The target is the tRNA threonylcarbamoyladenosine biosynthesis protein TsaE from Methylacidiphilum: MNSEVSIISRSPKETIEFGKSLVQDARGGEVFALIGELGAGKTQIVKGAAIALGIEAEVTSPTFNIVHCYEAKNKTLYHIDLYRIEKLEGSLRLYIEEILHSKEICFIEWPGSIEQLLPPWTQYWQISIISENERKIIRLR

The starting design is a minibinder of 91 residues: PTEEEKEIAFRKVFLLVFDIVLKKVEELFQAVYDANGGKSKLTQKQKDDFRQEVADIVYAKVKEHGVEGLDKMLRIIMEFVEELFDKLESQ

The site on TsaE includes a loop running from T63 to I66, strand residues V67, H68, C69 and Y78, loop residues R84, I85, E89 and G90, and a helical stretch bearing S91, L92, L94, Y95 and E98. The binder faces it with helices 1 and 3. All structures and outcomes here come from computational prediction, and none has been measured in an experiment.

## Design 1: L22N

Q: What happens when L22N puts a polar amide in place of a leucine on binder helix 1?

A: The design is far superior to the start by the score. Leucine rests against target V67 and Y95. Asparagine keeps the Y95 contact and adds hydrogen bonds to target N65 and the backbone of V67, probably satisfying polar groups that leucine cannot. L22N is carried forward.

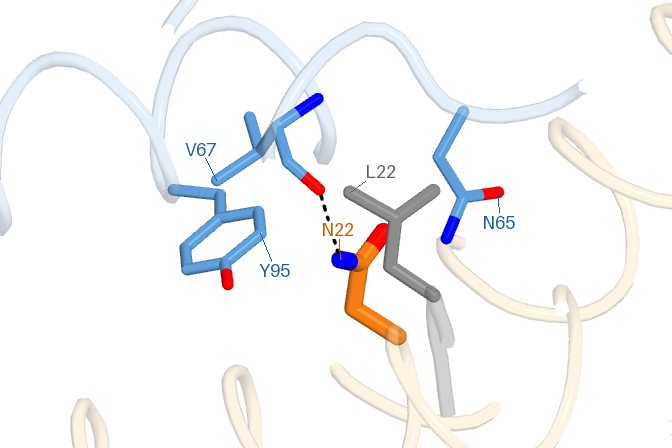
L22N, with the old side chain in gray, the new one in orange, and target N65, V67 and Y95 in blue. Dashes in these pictures mark polar contacts in a single prediction; the discussion ignores those that don't recur across predictions.

## Design 2: R11A

Q: How does the binder fare with R11A, which trims an arginine on helix 1 to alanine?

A: The change is predicted to be very harmful. Arginine forms a salt bridge with target E98, and with alanine the binder cannot be placed reliably on the target. The charge pair may help fix the helix in position. R11 stays.

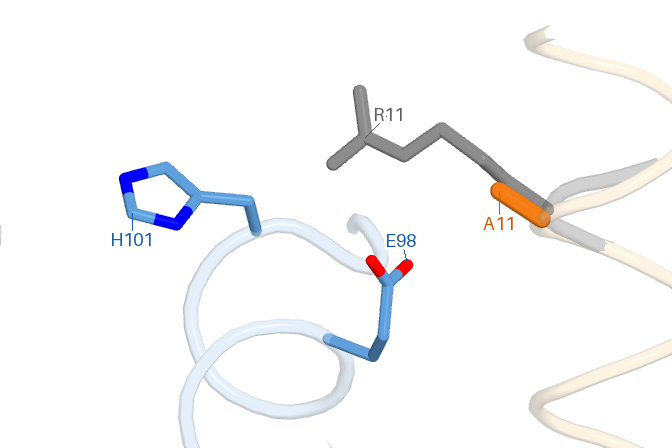
R11A laid onto the earlier design's pose, near target E98 and H101.

## Design 3: N22T

Q: Can threonine, another small polar residue, serve in helix 1 through N22T?

A: By the score, this is inferior to the best design so far. Threonine touches target V67 and Y95, as leucine does, but lacks the hydrogen bonds to N65 and V67. Its short, branched side chain probably cannot reach the partners of the amide, and N22 is retained.

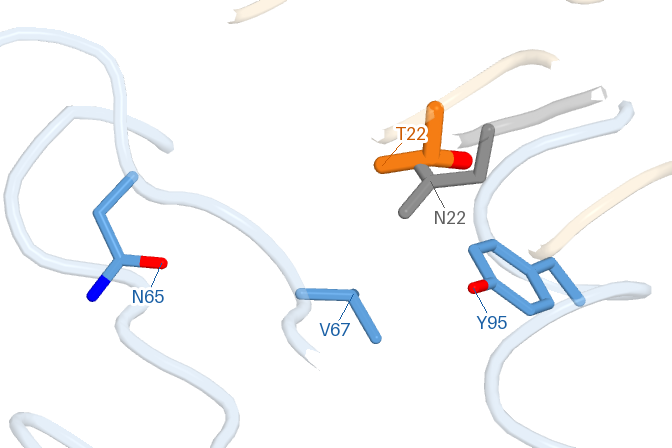
N22T beside target N65, V67 and Y95.

## Design 4: L88F

Q: What does L88F do by placing an aromatic ring near the end of binder helix 3?

A: It is predicted to be helpful. Both leucine and phenylalanine lie against target F64, so a new partner does not explain the gain. The broader ring may simply fit F64 more closely. The best design so far becomes L22N/L88F.

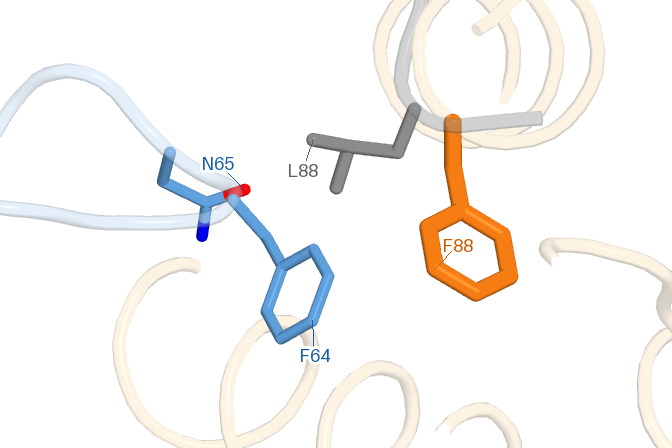
L88F with target F64 and N65.

## Design 5: Y33F

Q: Does it matter if Y33F removes a hydroxyl group from binder helix 1?

A: The change is predicted to be harmless, with no clear gain. Either ring meets target F64, which suggests that the hydroxyl adds little to this contact. The binder keeps Y33.

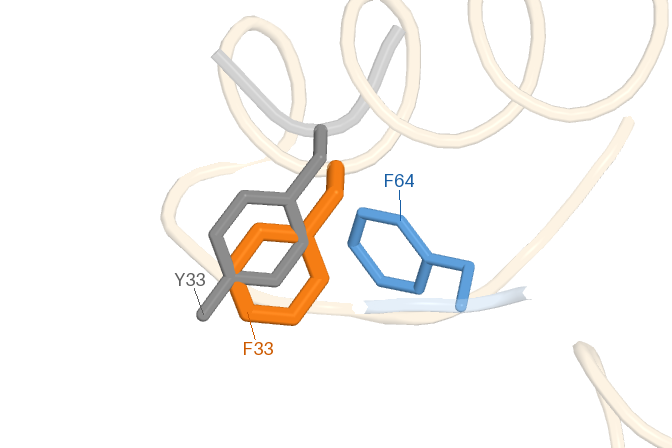
Y33F next to target F64.

## Design 6: F29D

Q: What follows when F29D exchanges a ring on binder helix 1 for a short acid?

A: The result is far inferior by the score. Aspartate still touches target F64, as phenylalanine does, but binder Q30 and Y33 lose their hold on that ring. A charged group is probably a poor partner for so nonpolar a surface. New contacts from binder R11 to target E98 and binder Q91 to F64 do not compensate, and F29 stays.

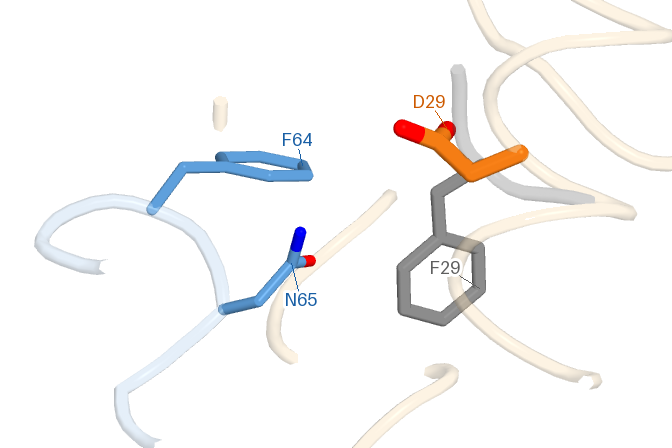
F29D alongside target F64 and N65.

## Design 7: Q30M

Q: How does Q30M, from glutamine to the less polar methionine, affect binder helix 1?

A: By the score, it is about level with the best design so far. Both side chains contact target F64. Elsewhere, binder E79 gains a hydrogen bond to target S91 while binder D19 parts from target C69. Extra hydrophobicity seems to offer little here, so Q30 remains.

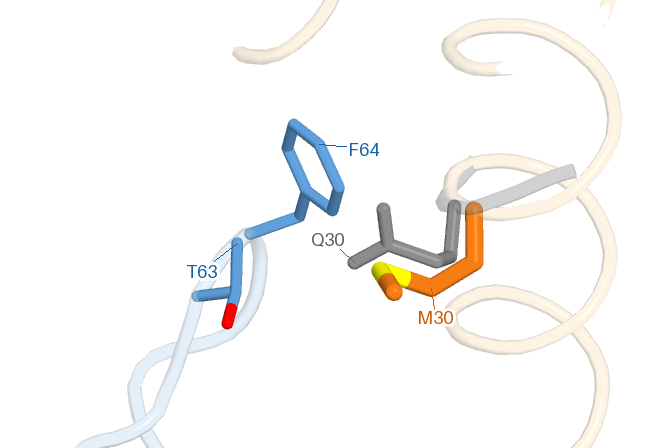
Q30M near target T63 and F64.

## Design 8: N22G

Q: What if N22G removes this helix 1 side chain altogether?

A: This is predicted to be very harmful. Glycine only grazes target N65, giving up asparagine's hydrogen bonds and its contact with target Y95. Binder E26 shifts from target H68 toward the backbone of F64 and N65, without making up the loss. The missing amide is a likely cause, and glycine may also loosen the helix. N22 is kept.

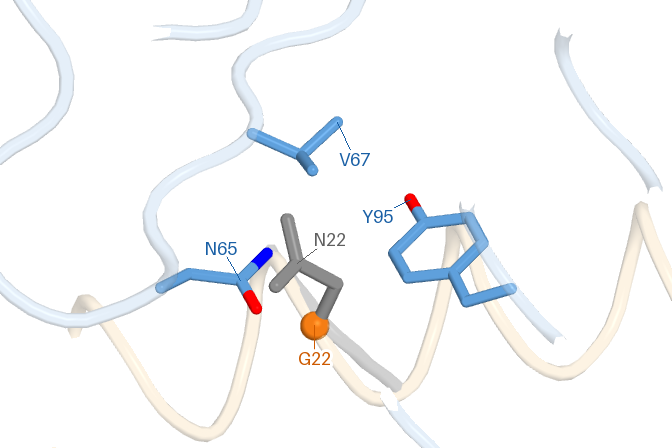
N22G with target N65, V67 and Y95.

## Design 9: F80H

Q: Can a smaller, more polar ring stand in on binder helix 3, as in F80H?

A: The histidine design is far inferior by the score. Phenylalanine nestles against target S91, L92 and Y95, whereas histidine retains only S91, to which it hydrogen bonds. Binder I76 and E83 also lose their hydrogen bonds to S91. The new polar link appears to be a poor trade for covering L92 and Y95, and F80 stays.

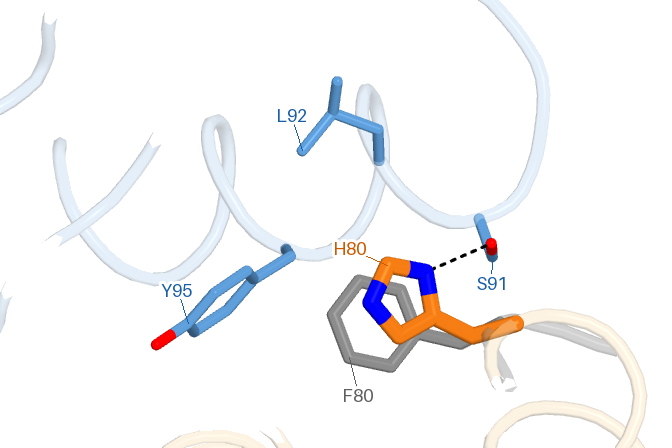
F80H beside target S91, L92 and Y95.

## Design 10: F14Y

Q: What comes of adding a hydroxyl to a ring on binder helix 1 with F14Y?

A: The addition is predicted to be harmful. Tyrosine leans on target E98 just as phenylalanine does, but neighboring binder L15 loses touch with E98. The hydroxyl may disturb the local fit, though the contacts give no firm explanation. F14 is retained.

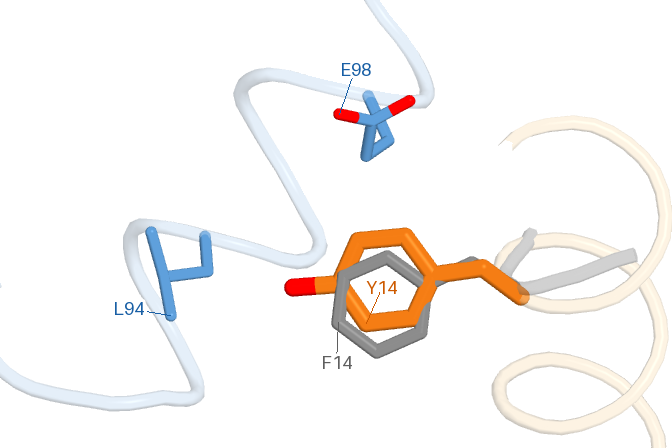
F14Y near target L94 and E98.

## Design 11: K87L

Q: How does the design respond when K87L replaces a charged side chain on helix 3 with a nonpolar one?

A: It is superior by the score. Lysine only brushes target I85 and L92. Leucine settles against target I66 and I85, and its backbone hydrogen bonds to target R84. Binder E79 also gains a hydrogen bond to target S91. The isoleucines plausibly prefer a hydrophobic neighbor, and the best design so far is now L22N/K87L/L88F.

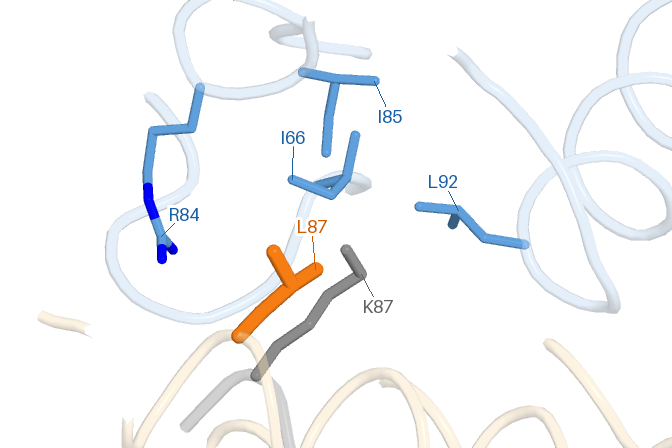
K87L among target I66, R84, I85 and L92.

## Design 12: I76Y

Q: What is the effect of I76Y, which brings a larger, aromatic residue to binder helix 3?

A: It is predicted to be harmless, but no improvement. Both residues touch target L94 and hydrogen bond through their backbone to target S91. That bond needs no particular side chain, which may explain the tolerance. I76 remains.

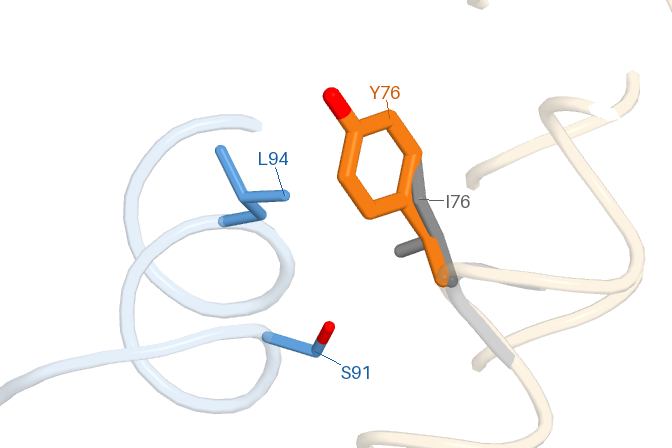
I76Y with target S91 and L94.

## Design 13: D19Y

Q: Where does D19Y, from a small acid to a bulky ring on helix 1, leave the binder?

A: It leaves it far inferior by the score. Aspartate hydrogen bonds to target Y78 and Y95. Tyrosine abandons both, lying instead against target H68 and C69 and bonding to the C69 backbone, while binder F18 loses target L94. The two target tyrosines seem to call for a compact polar partner, so D19 stays.

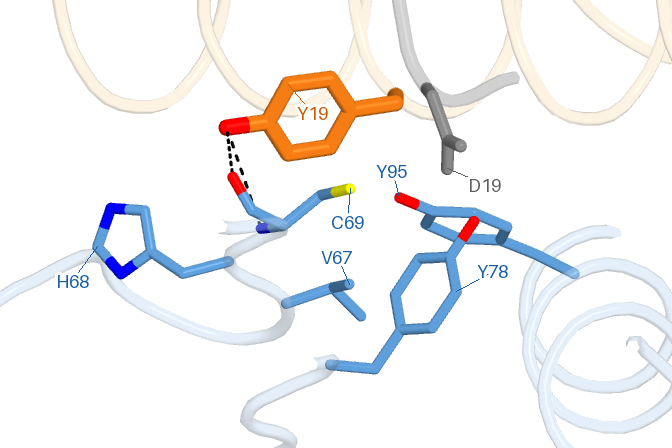
D19Y amid target V67, H68, C69, Y78 and Y95.

## Design 14: L15Q

Q: What happens when L15Q turns another helix 1 leucine into an amide?

A: The change is predicted to be harmful. Leucine sits against target Y95 and E98, and glutamine trades those contacts for a hydrogen bond to target Y78. Binder F18 again loses target L94. Nonpolar packing appears to be worth more here than the added bond, and L15 is kept.

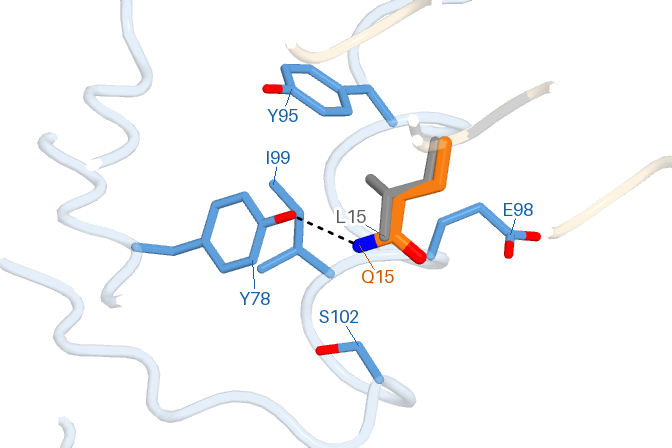
L15Q with target Y78, Y95, E98, I99 and S102.

## Design 15: E83Q

Q: Does removing a negative charge from binder helix 3 with E83Q make a difference?

A: The two designs are about equal by the score. Like glutamate, glutamine touches target G90 and hydrogen bonds to the backbone of S91 and L92, and it adds a bond to the backbone of target E89. Hydrogen bonding here apparently does not require a charge. The binder keeps E83.

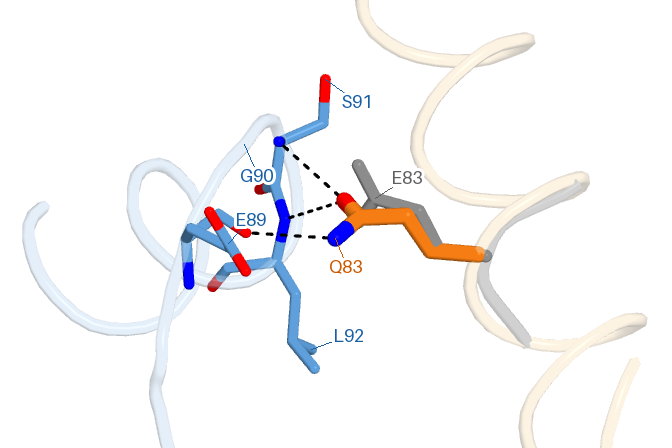
E83Q beside target E89, G90, S91 and L92.

## Design 16: E26W

Q: How does binder helix 1 take to a tryptophan, introduced by E26W?

A: This design is inferior by the score. Glutamate contacts target N65 and hydrogen bonds to target H68, while tryptophan lies on F64 and N65. Binder N22 loses its packing against N65, and binder F29 its packing against F64, so the large ring may be crowding its neighbors. E26 stays.

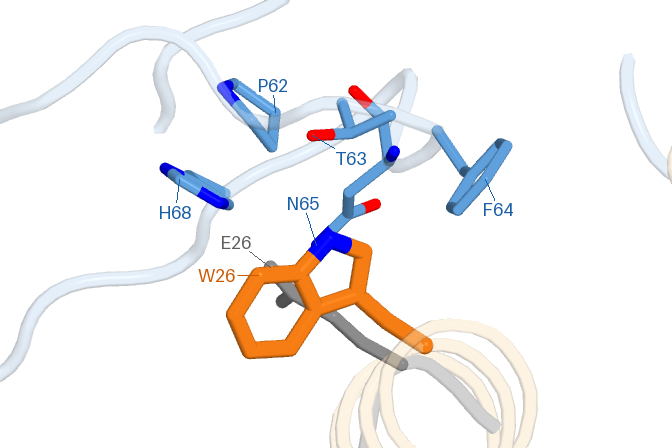
E26W near target P62, T63, F64, N65 and H68.

## Design 17: E26D

Q: What if the same binder position keeps its charge but is shortened, as in E26D?

A: Shortening is predicted to be harmless, leaving the design about where it is. Aspartate still touches target N65 but no longer reaches H68. This suggests that the H68 bond is dispensable and that tryptophan's penalty has more to do with bulk. With nothing gained, E26 is retained.

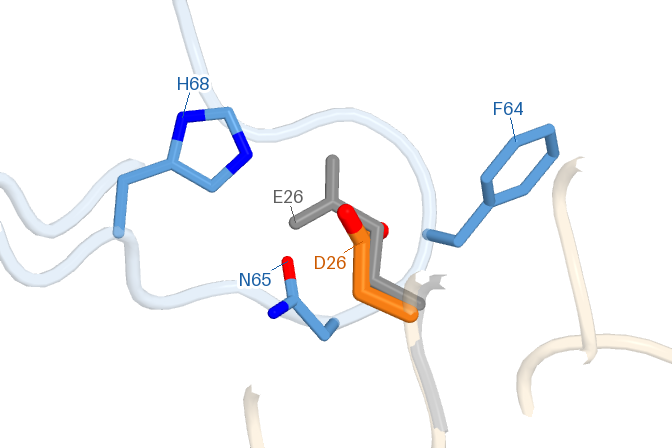
E26D with target F64, N65 and H68.

## Design 18: D19N

Q: What results when D19N replaces the helix 1 aspartate with its neutral amide?

A: By the score, it roughly ties with the best design so far. Asparagine preserves the hydrogen bonds to target Y78 and Y95, and binder L87 picks up packing against target R84. Taken with D19Y, this suggests that size and hydrogen bonding matter more than charge. D19 remains.

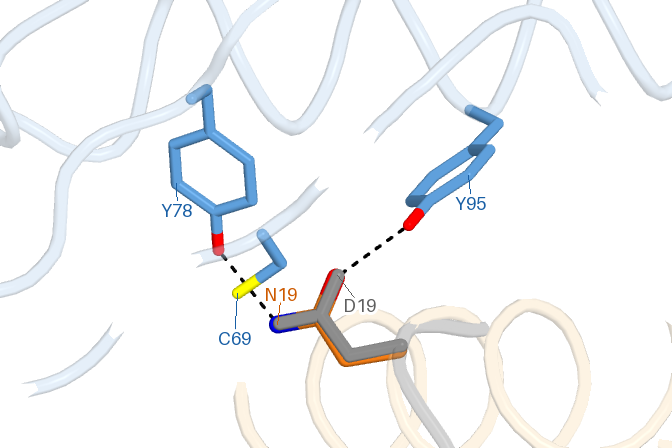
D19N beside target C69, Y78 and Y95.

## The overall best design

The best design is L22N/K87L/L88F, which is far superior to the start by the score and has a confidently predicted interface.

Its sequence is: PTEEEKEIAFRKVFLLVFDIVNKKVEELFQAVYDANGGKSKLTQKQKDDFRQEVADIVYAKVKEHGVEGLDKMLRIIMEFVEELFDLFESQ

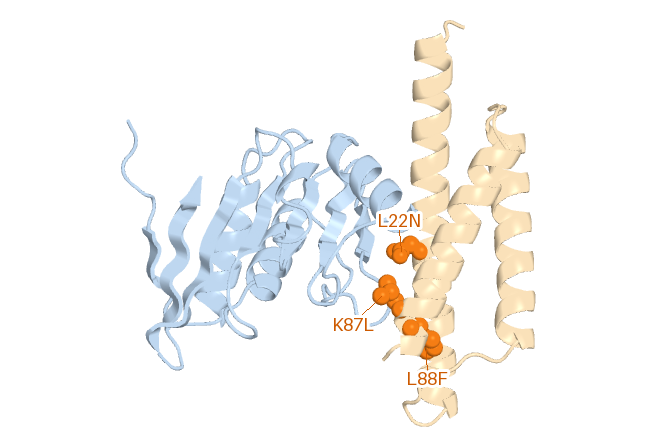
The whole final complex, with the target in pale blue, the binder in pale orange, and the side chains changed by L22N/K87L/L88F as orange spheres.

## What this target wants from a binder

The predictions favor well-placed polar groups along binder helix 1: arginine at 11 to pair with target E98, aspartate or asparagine at 19 to bond with target Y78 and Y95, and asparagine at 22 to engage target N65 and the V67 backbone.

Around these, they favor nonpolar side chains. Binder L15 and F80 cover target Y95, phenylalanines at 29 and 88 meet target F64, and leucine at 87 lies against target I66 and I85. Binder positions 30, 33, 76 and 83 each tolerate the one alternative tried, and position 26 accepts either acid.

The predictions argue against stripping the side chain from binder position 11 or 22, putting leucine or threonine at 22, placing bulky rings at 19 or 26, and adding polarity at 14, 15, 29 or 80. At 15, 19 and 80, a new hydrogen bond comes with a poorer design, so any such bond should be weighed against the contacts it displaces.